The target is the thiamine biosynthesis protein ThiS from Cellulophaga.

Target sequence: MISIVVNEKRMGIEENSNVIHLLNHLKATQDGIAVAINSMVISKDFWKYEILFENDVVLIIKATQGG

Starting nanobody, numbered sequentially along the chain: QVQLVESGGGLVQAGGSLRLSCAASGRTFSDYNMGWFRQAQGKEREFVATILASSLTTYYTNSVKGRFTISRDDATNTVYLQMNSLKPEDTAIYYCAAWEGDIIPTDDDDDDGYYWGQGTQVTVSS

Modelled complex:
């Protein structure tokens, strides 16, 4: 279990989790969002390769406006 | 509720600069993250820059790092985007947005939590 910060709220997640695992854990949409880790935006094509580490700072924000 | 009004867009030559402003009205925005997004013709809206409410930490999409600076003035409820060294690729409608810090975007429609402006056009000619 590692401790990370997501949208300024600390949480625990299993070691070796990638961005997809995090999004599934949070039940976040995977469409129309941007994900940044430690001030670096991670494109969707690389989410499955991006492993999270202790104290990573993650920002998940809406990128596509509905309607 | 919350209203966001963008200004400062226009036509500029490549290499030029523009400063976008977003005036927020309603309650105090010190608890809201603020950000800029853009949408080029035929593309999805993309994240450009954000400044977080609690830490004042800034985030930038990779293509604008070093060229764009986001800032906020809580006394006037205004967020700014200083855009330097503009490229034709920066041409887009720029939208201001505000949201509470702990919102996680989900497919659930009743918890959107984002406020959006109407957008301001930025056109960078080569």
């Amino acid at each position: 279990m590692i401790s990370i910060v997501v949208n300024e709220k600390r949480m625990g997640i299993e070691e070796n989790s990638n961005v997809i695992h995090l999004l599934n854990h949070l039940k976040a949409t995977q469409d129309g969002i941007a994900v940044a880790i430690n001030s670096m935006v991670i494109s969707k094509d690389f989410w499955k390769y991006e492993i999270l580490f202790e104290n990573d700072v993650v920002l998940i924000i809406k990128a596509t406006q509905g309607g | 509720q919350v209203q966001l009004v963008e200004s400062g867009g226009g036509l500029v030559q490549a290499g030029g600069s523009l400063r976008l402003s977003c005036a927020a009205s309603g309650r105090t925005f010190s608890d809201y993250n603020m950000g800029w997004f853009r949408q080029a013709q035929g593309k999805e809206r993309e994240f450009v820059a954000t400044i977080l409410a609690s830490s004042l930490t800034t985030y930038y999409t990779n293509s604008v790092k070093g060229r764009f600076t986001i800032s906020r003035d809580d006394a006037t409820n205004t967020v700014y985007l200083q855009m330097n060294s503009l490229k034709p690729e920066d041409t887009a409608i720029y939208y201001c947005a505000a949201w509470e810090g702990d919102i996680i975007p989900t497919d659930d429609d009743d918890d959107d939590g984002y406020y959006w402006g109407q957008g301001t056009q930025v056109t960078v000619s080569s």

All structures and binding effects described here are computed predictions, not experimental measurements.

Round 1 changes the nanobody's serine 55 and threonine 58, both in CDR2, and aspartate 112, in CDR3, to asparagine. Ser55 and Thr58 graze target Glu8 and Ser39, respectively, while Asp112 forms a salt bridge with target Lys62. The set is predicted to boost binding and becomes the reference, the best design so far. Asn55 and Asn58 hold no steady contact, Asn112 rests against Lys62, and binder Asp102 gains a salt bridge with target Lys9. No single substitution can be credited.

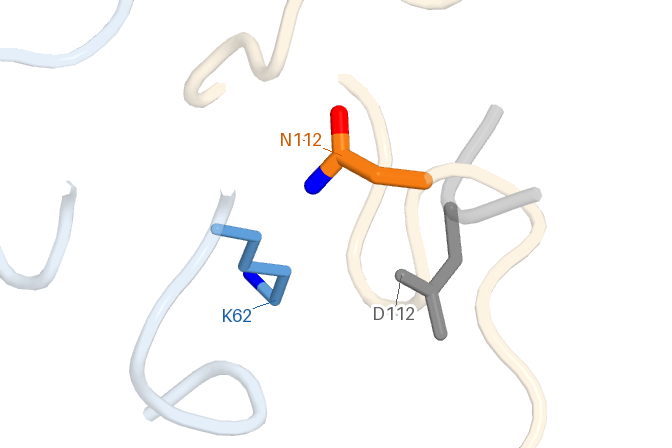
Aspartate 112 to asparagine near target Lys62, with the old side chain gray, the new one orange and target residues blue. The close-ups each come from a single predicted structure, whose polar contacts are dashed; a bond that most other predictions lack is treated as absent in the text.

Round 2 changes tyrosine 114 to phenylalanine in CDR3. The tyrosine lies against target Ile61 and Lys62 and hydrogen-bonds to the Lys62 backbone. The variant is predicted to bind worse and is dropped. It cannot be placed reliably, but because only the hydroxyl is removed, that hydrogen bond probably matters.

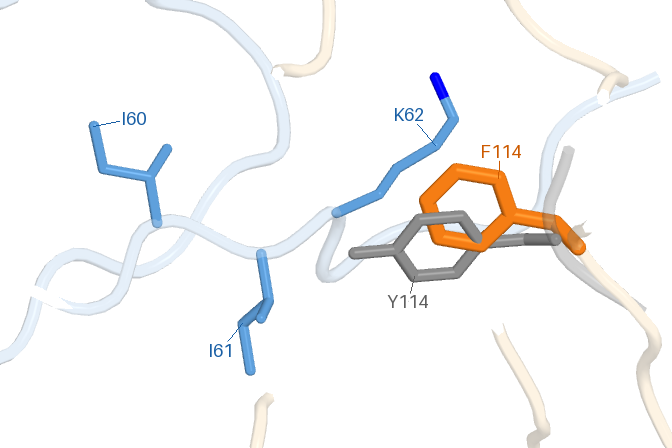
Tyrosine 114 to phenylalanine, with target Ile60, Ile61 and Lys62.

Round 3 combines tyrosine 59 to leucine, isoleucine 103 to lysine and tyrosine 114 to tryptophan. Tyr59, in CDR2, covers target Ala36, Ser39 and Leu59; Ile103, in CDR3, hydrogen-bonds through its backbone to target Asn7; Tyr114 meets target Ile61 and Lys62. Predicted binding diminishes, so the reference stands. Lys103 keeps the backbone bond, but the new leucine misses target Leu59, and Trp114 retains its packing without the hydrogen bond. That missing bond may contribute, as in round 2.

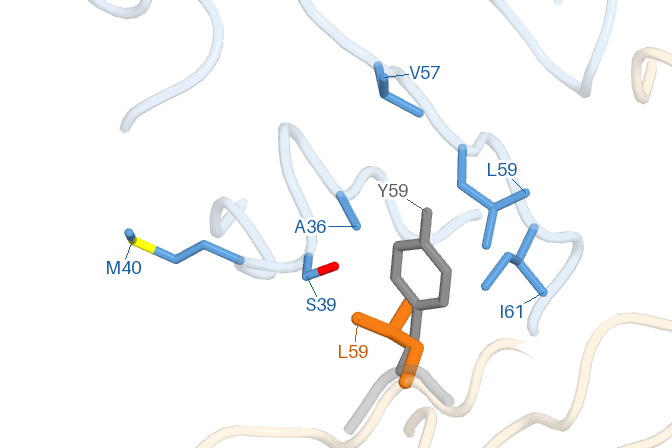
Tyrosine 59 to leucine, with target residues including Ala36, Ser39 and Leu59.

Round 4 changes isoleucine 104 to valine, at a CDR3 position touching target Asn7, Leu26 and Ala28. This is predicted to diminish binding and is not kept. Valine, one carbon smaller, no longer reaches Leu26, which suggests a loss of hydrophobic packing.

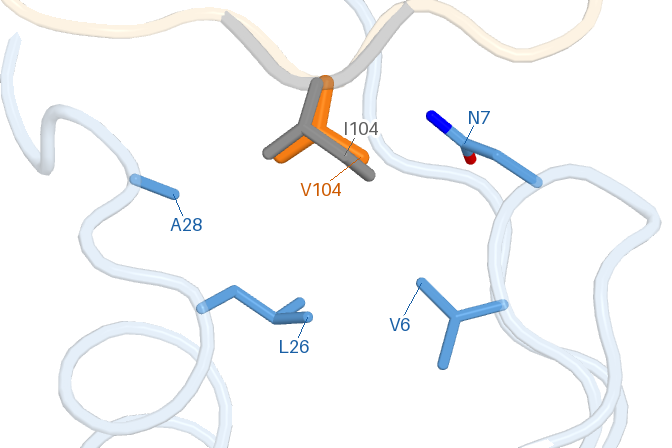
Isoleucine 104 to valine, with target Val6, Asn7, Leu26 and Ala28.

In round 5, the substitution is aspartate 111 to threonine, where CDR3 only brushes target Lys62. The design is predicted to bind far worse and is discarded. Its position on the target is uncertain, and so light an original contact does not explain the loss. The aspartate may help shape the loop or attract the lysine.

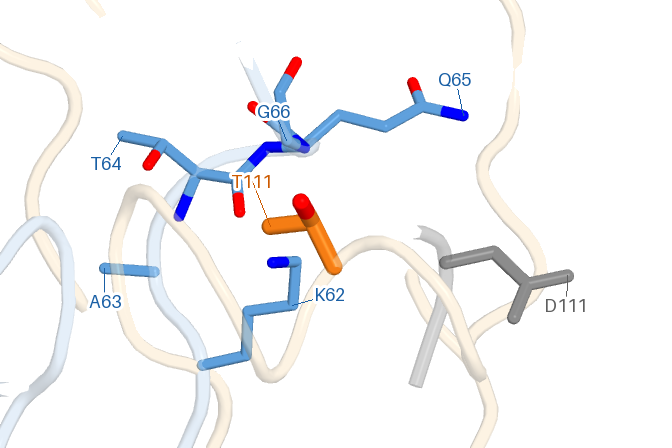
Aspartate 111 to threonine, with the variant laid onto the earlier design's pose beside target Lys62 to Gly66.

Round 6 changes proline 105 to asparagine. This CDR3 proline nestles against target Ile33, Ile60 and Lys62, and its backbone hydrogen-bonds to that of target Thr29. Predicted binding diminishes sharply, and proline stays. No dependable binding geometry emerges. A flexible, polar residue is probably a poor replacement for a rigid ring among nonpolar side chains.

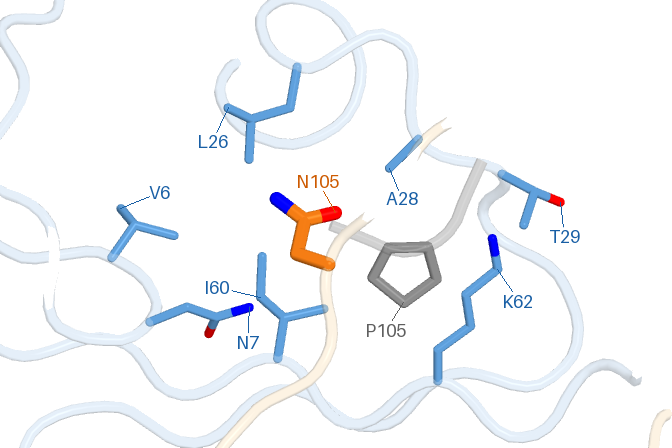
Proline 105 to asparagine, with target residues including Thr29, Ile60 and Lys62.

Round 7 combines isoleucine 103 to asparagine, isoleucine 104 to tyrosine and proline 105 to aspartate. The original stretch contacts target Asn7, Leu26, Ala28, Thr29, Ile33, Ile60 and Lys62. The variant is predicted to bind worse and is set aside. The loop appears to shift: Asn103 moves to target Ile61 and Lys62, Tyr104 takes over Ile60 and the Thr29 backbone bond, and Asp105 only skims target Lys27. Binder Asp107 also loses its hydrogen bond to Thr29. The rearrangement seems to compensate incompletely.

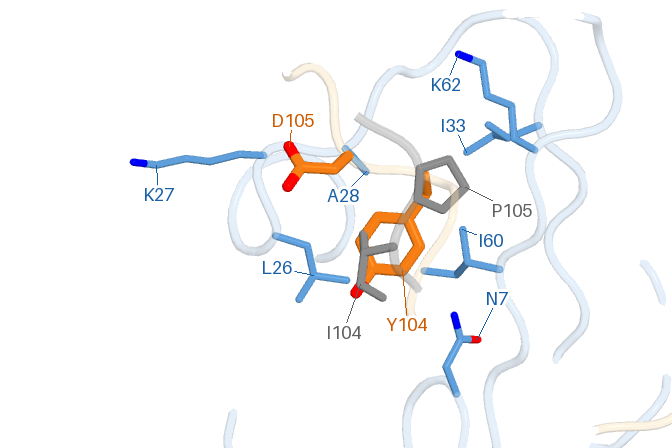
Isoleucine 104 to tyrosine and proline 105 to aspartate, with target residues including Leu26, Lys27, Ala28 and Ile60.

Round 8 changes proline 105 to isoleucine, again at the contact with target Thr29, Ile33, Ile60 and Lys62. It is predicted to diminish binding, leaving the reference in place. The modelled complex is unreliable. The loss is smaller than with asparagine, suggesting that nonpolar character helps but cannot replace proline's shape and backbone constraint.

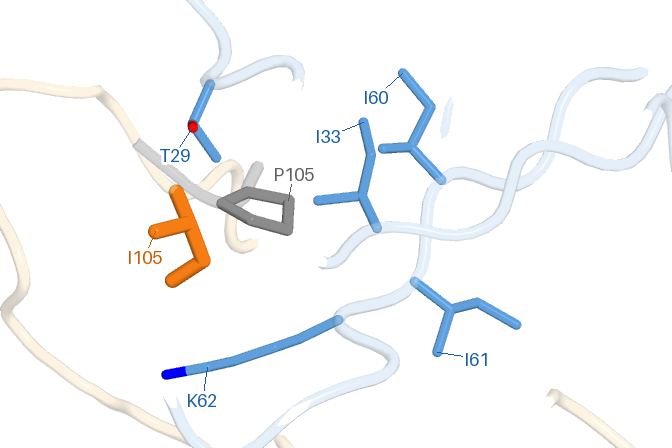
Proline 105 to isoleucine, with target Thr29, Ile33 and Ile60 to Lys62.

Round 9 changes asparagine 112 to valine, at a position resting against target Lys62. Worse binding is predicted, and asparagine is retained. Valine makes no lasting target contact, and binder Tyr114 loses touch with target Ile61. A polar residue may be the better neighbor for the lysine.

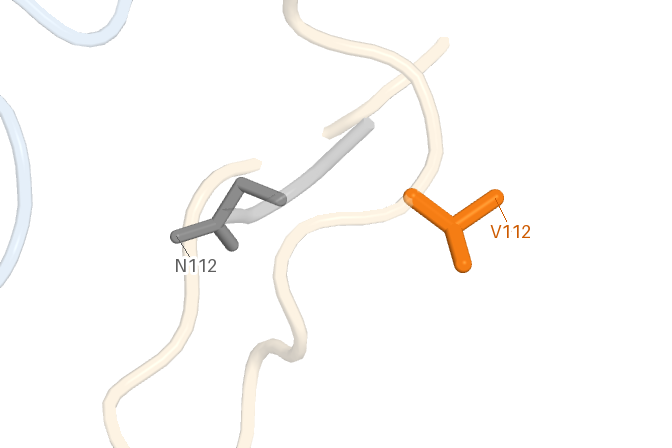
Asparagine 112 to valine, with the old binder laid onto the new pose and no target residue close enough to draw.

Round 10 changes tyrosine 59 to valine, where the ring covers target Ala36, Ser39 and Leu59. This design is predicted to bind better and becomes the reference. Valine touches only Ser39, and binder Lys65 loses its hydrogen bond to the Ser39 backbone. The contacts do not explain the gain. Nor does round 3 show whether leucine could help here, since other substitutions accompany it.

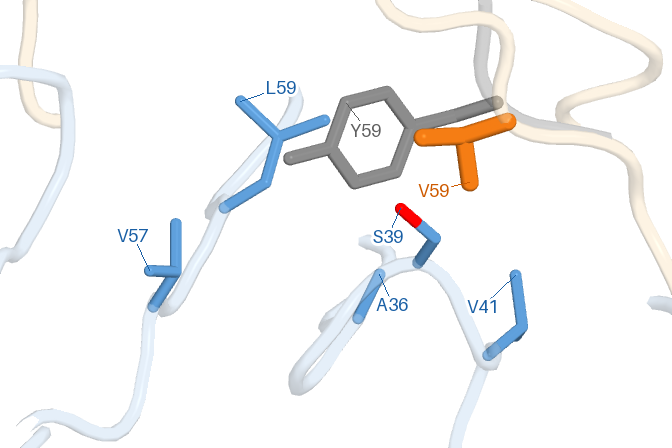
Tyrosine 59 to valine, with target residues including Ala36, Ser39 and Leu59.

Round 11 combines asparagine 33 to leucine, aspartate 102 to tyrosine and aspartate 111 to asparagine. Asn33, in CDR1, grazes target Glu8; Asp102, in CDR3, forms a salt bridge with target Lys9; Asp111 brushes target Lys62. The set is predicted to diminish binding and is dropped. Leu33 and Asn111 remain peripheral, Tyr102 lies against Lys9 without a salt bridge, and binder Asn112 loses Lys62. Given round 5, replacing Asp111 is a plausible but unproven cause.

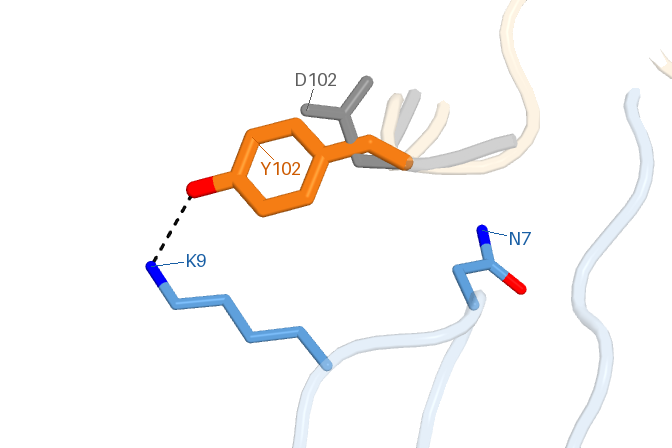
Aspartate 102 to tyrosine, with target Asn7 and Lys9.

Round 12 changes tryptophan 99 to isoleucine, at a CDR3 position contacting target Ile61. Predicted binding is essentially unchanged, and the reference is kept. Isoleucine has no stable target contact, but binder Asn33 gains a hydrogen bond to target Glu8 and binder Asp111 a salt bridge with target Lys62. These may offset the lost packing.

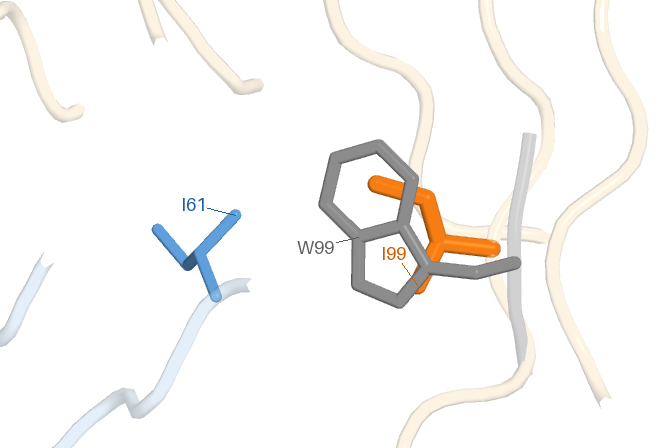
Tryptophan 99 to isoleucine, with target Ile61.

Round 13 combines aspartate 102 to histidine, isoleucine 104 to serine and tyrosine 114 to aspartate. The original residues engage, respectively, target Lys9, the patch around target Ala28, and target Lys62. The variant is predicted to bind much worse and is discarded. It cannot be positioned with confidence. Losing both the nonpolar bulk at 104 and the tyrosine at 114 could account for this, although the effects are not separable.

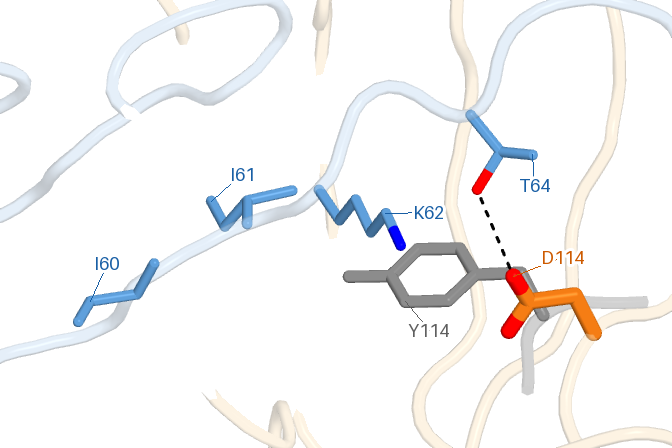
Tyrosine 114 to aspartate, with target Ile60, Ile61, Lys62 and Thr64.

Round 14 combines leucine 52 to histidine and serine 54 to aspartate, in CDR2, with glycine 101 to glutamate, in CDR3. Leu52 touches target Leu59, Ser54 hydrogen-bonds to target Glu8, and Gly101 skims target Asn7 and Glu8. Together they are predicted to diminish binding greatly, and none is kept. His52 retains Leu59 and hydrogen-bonds to Glu8, but Asp54 and Glu101 both put negative charge beside that glutamate, making repulsion a likely cause. Binder Asp102 also loses its salt bridge to target Lys9.

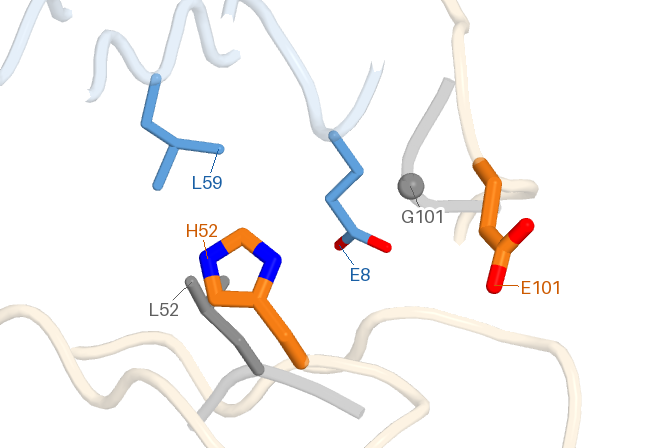
Leucine 52 to histidine and glycine 101 to glutamate, with target Glu8 and Leu59.

Round 15 combines glycine 101 to serine, isoleucine 104 to valine and threonine 106 to leucine, all in CDR3. Gly101 sits lightly by target Asn7 and Glu8, Ile104 contacts target Asn7, Leu26 and Ala28, and Thr106 grazes target Lys27 and Thr29. The design is predicted to bind about as well as the reference, which remains. Ser101 hydrogen-bonds to Glu8, Val104 again misses Leu26, and Leu106 makes only glancing contacts. The new bond may balance the cost of valine seen in round 4.

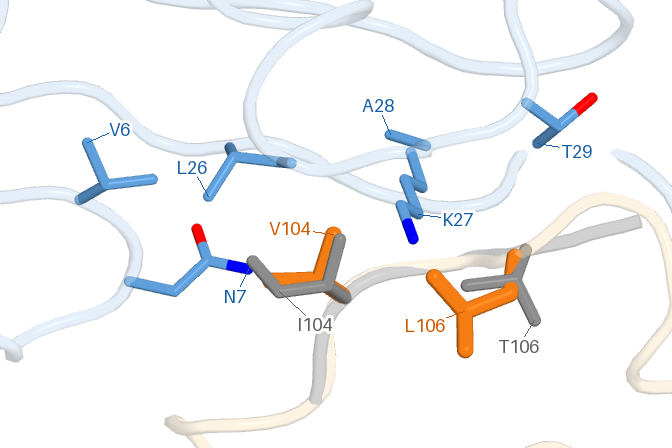
Isoleucine 104 to valine and threonine 106 to leucine, with target Val6, Asn7 and Leu26 to Thr29.

Round 16 combines asparagine 58 to aspartate, aspartate 102 to asparagine and tyrosine 114 to leucine. Asn58 brushes target Ser39, Asp102 pairs with target Lys9, and Tyr114 hydrogen-bonds to the target Lys62 backbone. Far worse binding is predicted, so the set is dropped. Asp58 stays marginal, Asn102 gives up Lys9, and Leu114 scarcely reaches Lys62. The tyrosine's removal probably contributes, as every variant lacking it fares worse.

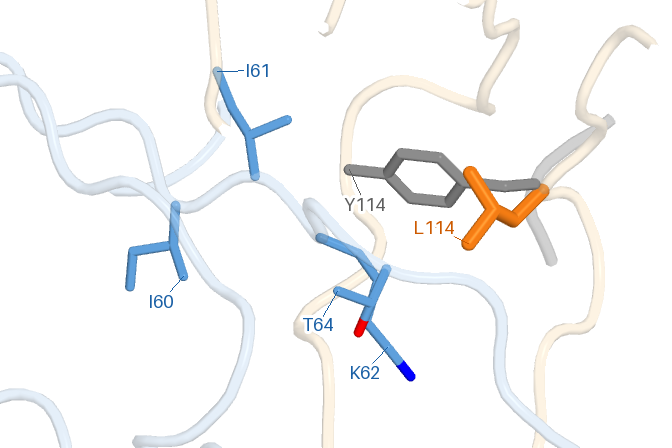
Tyrosine 114 to leucine, with target Ile60, Ile61, Lys62 and Thr64.

Round 17 changes aspartate 102 to tyrosine on its own, at the salt bridge with target Lys9. The substitution is predicted to boost binding and enters the reference. Tyr102 only lightly touches target Asn7, Glu8 and Lys9, while framework Arg45 of the binder gains contact with target Ala63. These contacts do not clearly explain the gain, but the salt bridge is evidently dispensable. The loss in round 11 therefore probably involves the accompanying substitutions.

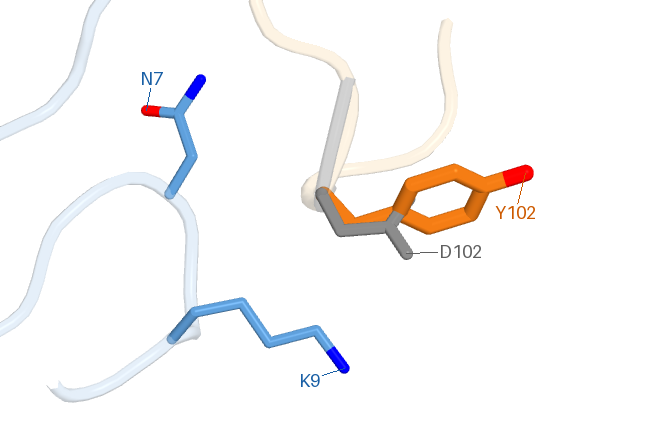
Aspartate 102 to tyrosine as a single substitution, with target Asn7 and Lys9.

Round 18 changes tryptophan 99 to glutamate, opposite target Ile61. The variant is predicted to bind far worse, and tryptophan stays. Glu99 finds no steady partner, and hydrogen bonds from binder Tyr114 and Asp110 to the backbones of target Lys62 and Gly66, respectively, disappear. Since isoleucine is tolerated here, the likely problem is a charge beside a nonpolar surface, more than the missing ring.

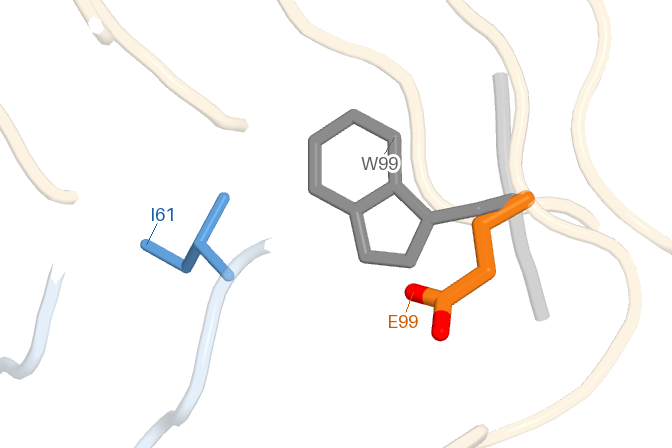
Tryptophan 99 to glutamate, with target Ile61.

Round 19 changes isoleucine 104 to tyrosine, at a position now touching target Asn7 and Ala28. It is predicted to diminish binding and is not kept. Tyrosine reaches target Leu26, Ala28 and Ile60 but leaves Asn7, while binder Pro105 loses Ile60 and binder Asp110 its bond to target Gly66. The larger ring seems to crowd the proline from its seat.

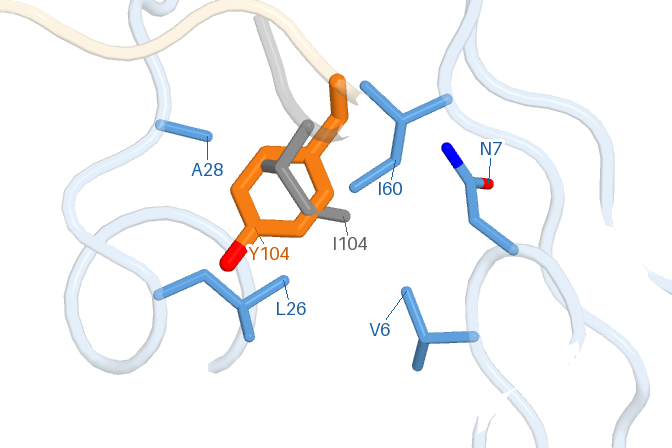
Isoleucine 104 to tyrosine, with target Val6, Asn7, Leu26, Ala28 and Ile60.

The best design is the round 17 reference, predicted to bind far better than the start, with a confidently modelled interface. It carries serine 55, threonine 58 and aspartate 112 to asparagine, tyrosine 59 to valine, and aspartate 102 to tyrosine.

Final sequence: QVQLVESGGGLVQAGGSLRLSCAASGRTFSDYNMGWFRQAQGKEREFVATILASNLTNVYTNSVKGRFTISRDDATNTVYLQMNSLKPEDTAIYYCAAWEGYIIPTDDDDDNGYYWGQGTQVTVSS

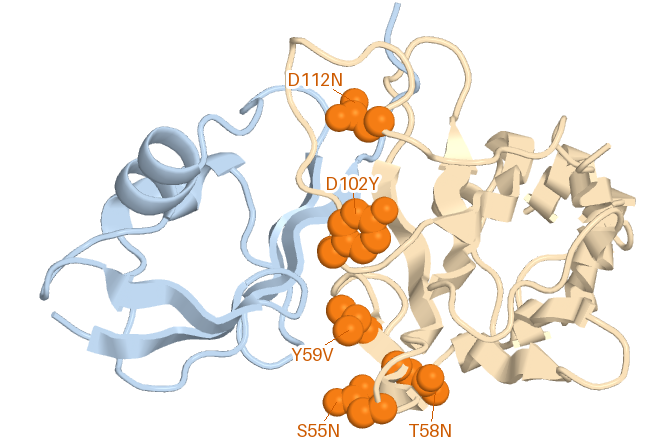
The final complex, with the target pale blue, the binder pale orange and side chains that differ from the start as orange spheres.

The predictions favor a binder that covers the target strand from Leu59 to Lys62 and bonds to the target's backbone. In CDR3, they favor proline at 105, against target Ile33 and Ile60 and backbone-bonded to Thr29; isoleucine at 104, over both smaller and larger residues; and tyrosine at 114, for its hydrogen bond to target Lys62. Position 99 suits a nonpolar side chain, 111 is best left as aspartate, and 112 favors asparagine over valine. Valine at 59 and tyrosine at 102 are preferred to the starting residues for reasons the contacts leave unclear. Framework Phe37 and Phe47 also cover target Ile61, although neither is varied.

The predictions argue against negative charge near target Glu8 or at binder position 99, and against replacing binder Pro105 or Tyr114. They do not reward contacts for their own sake: each improvement here gives up a salt bridge or a hydrogen bond.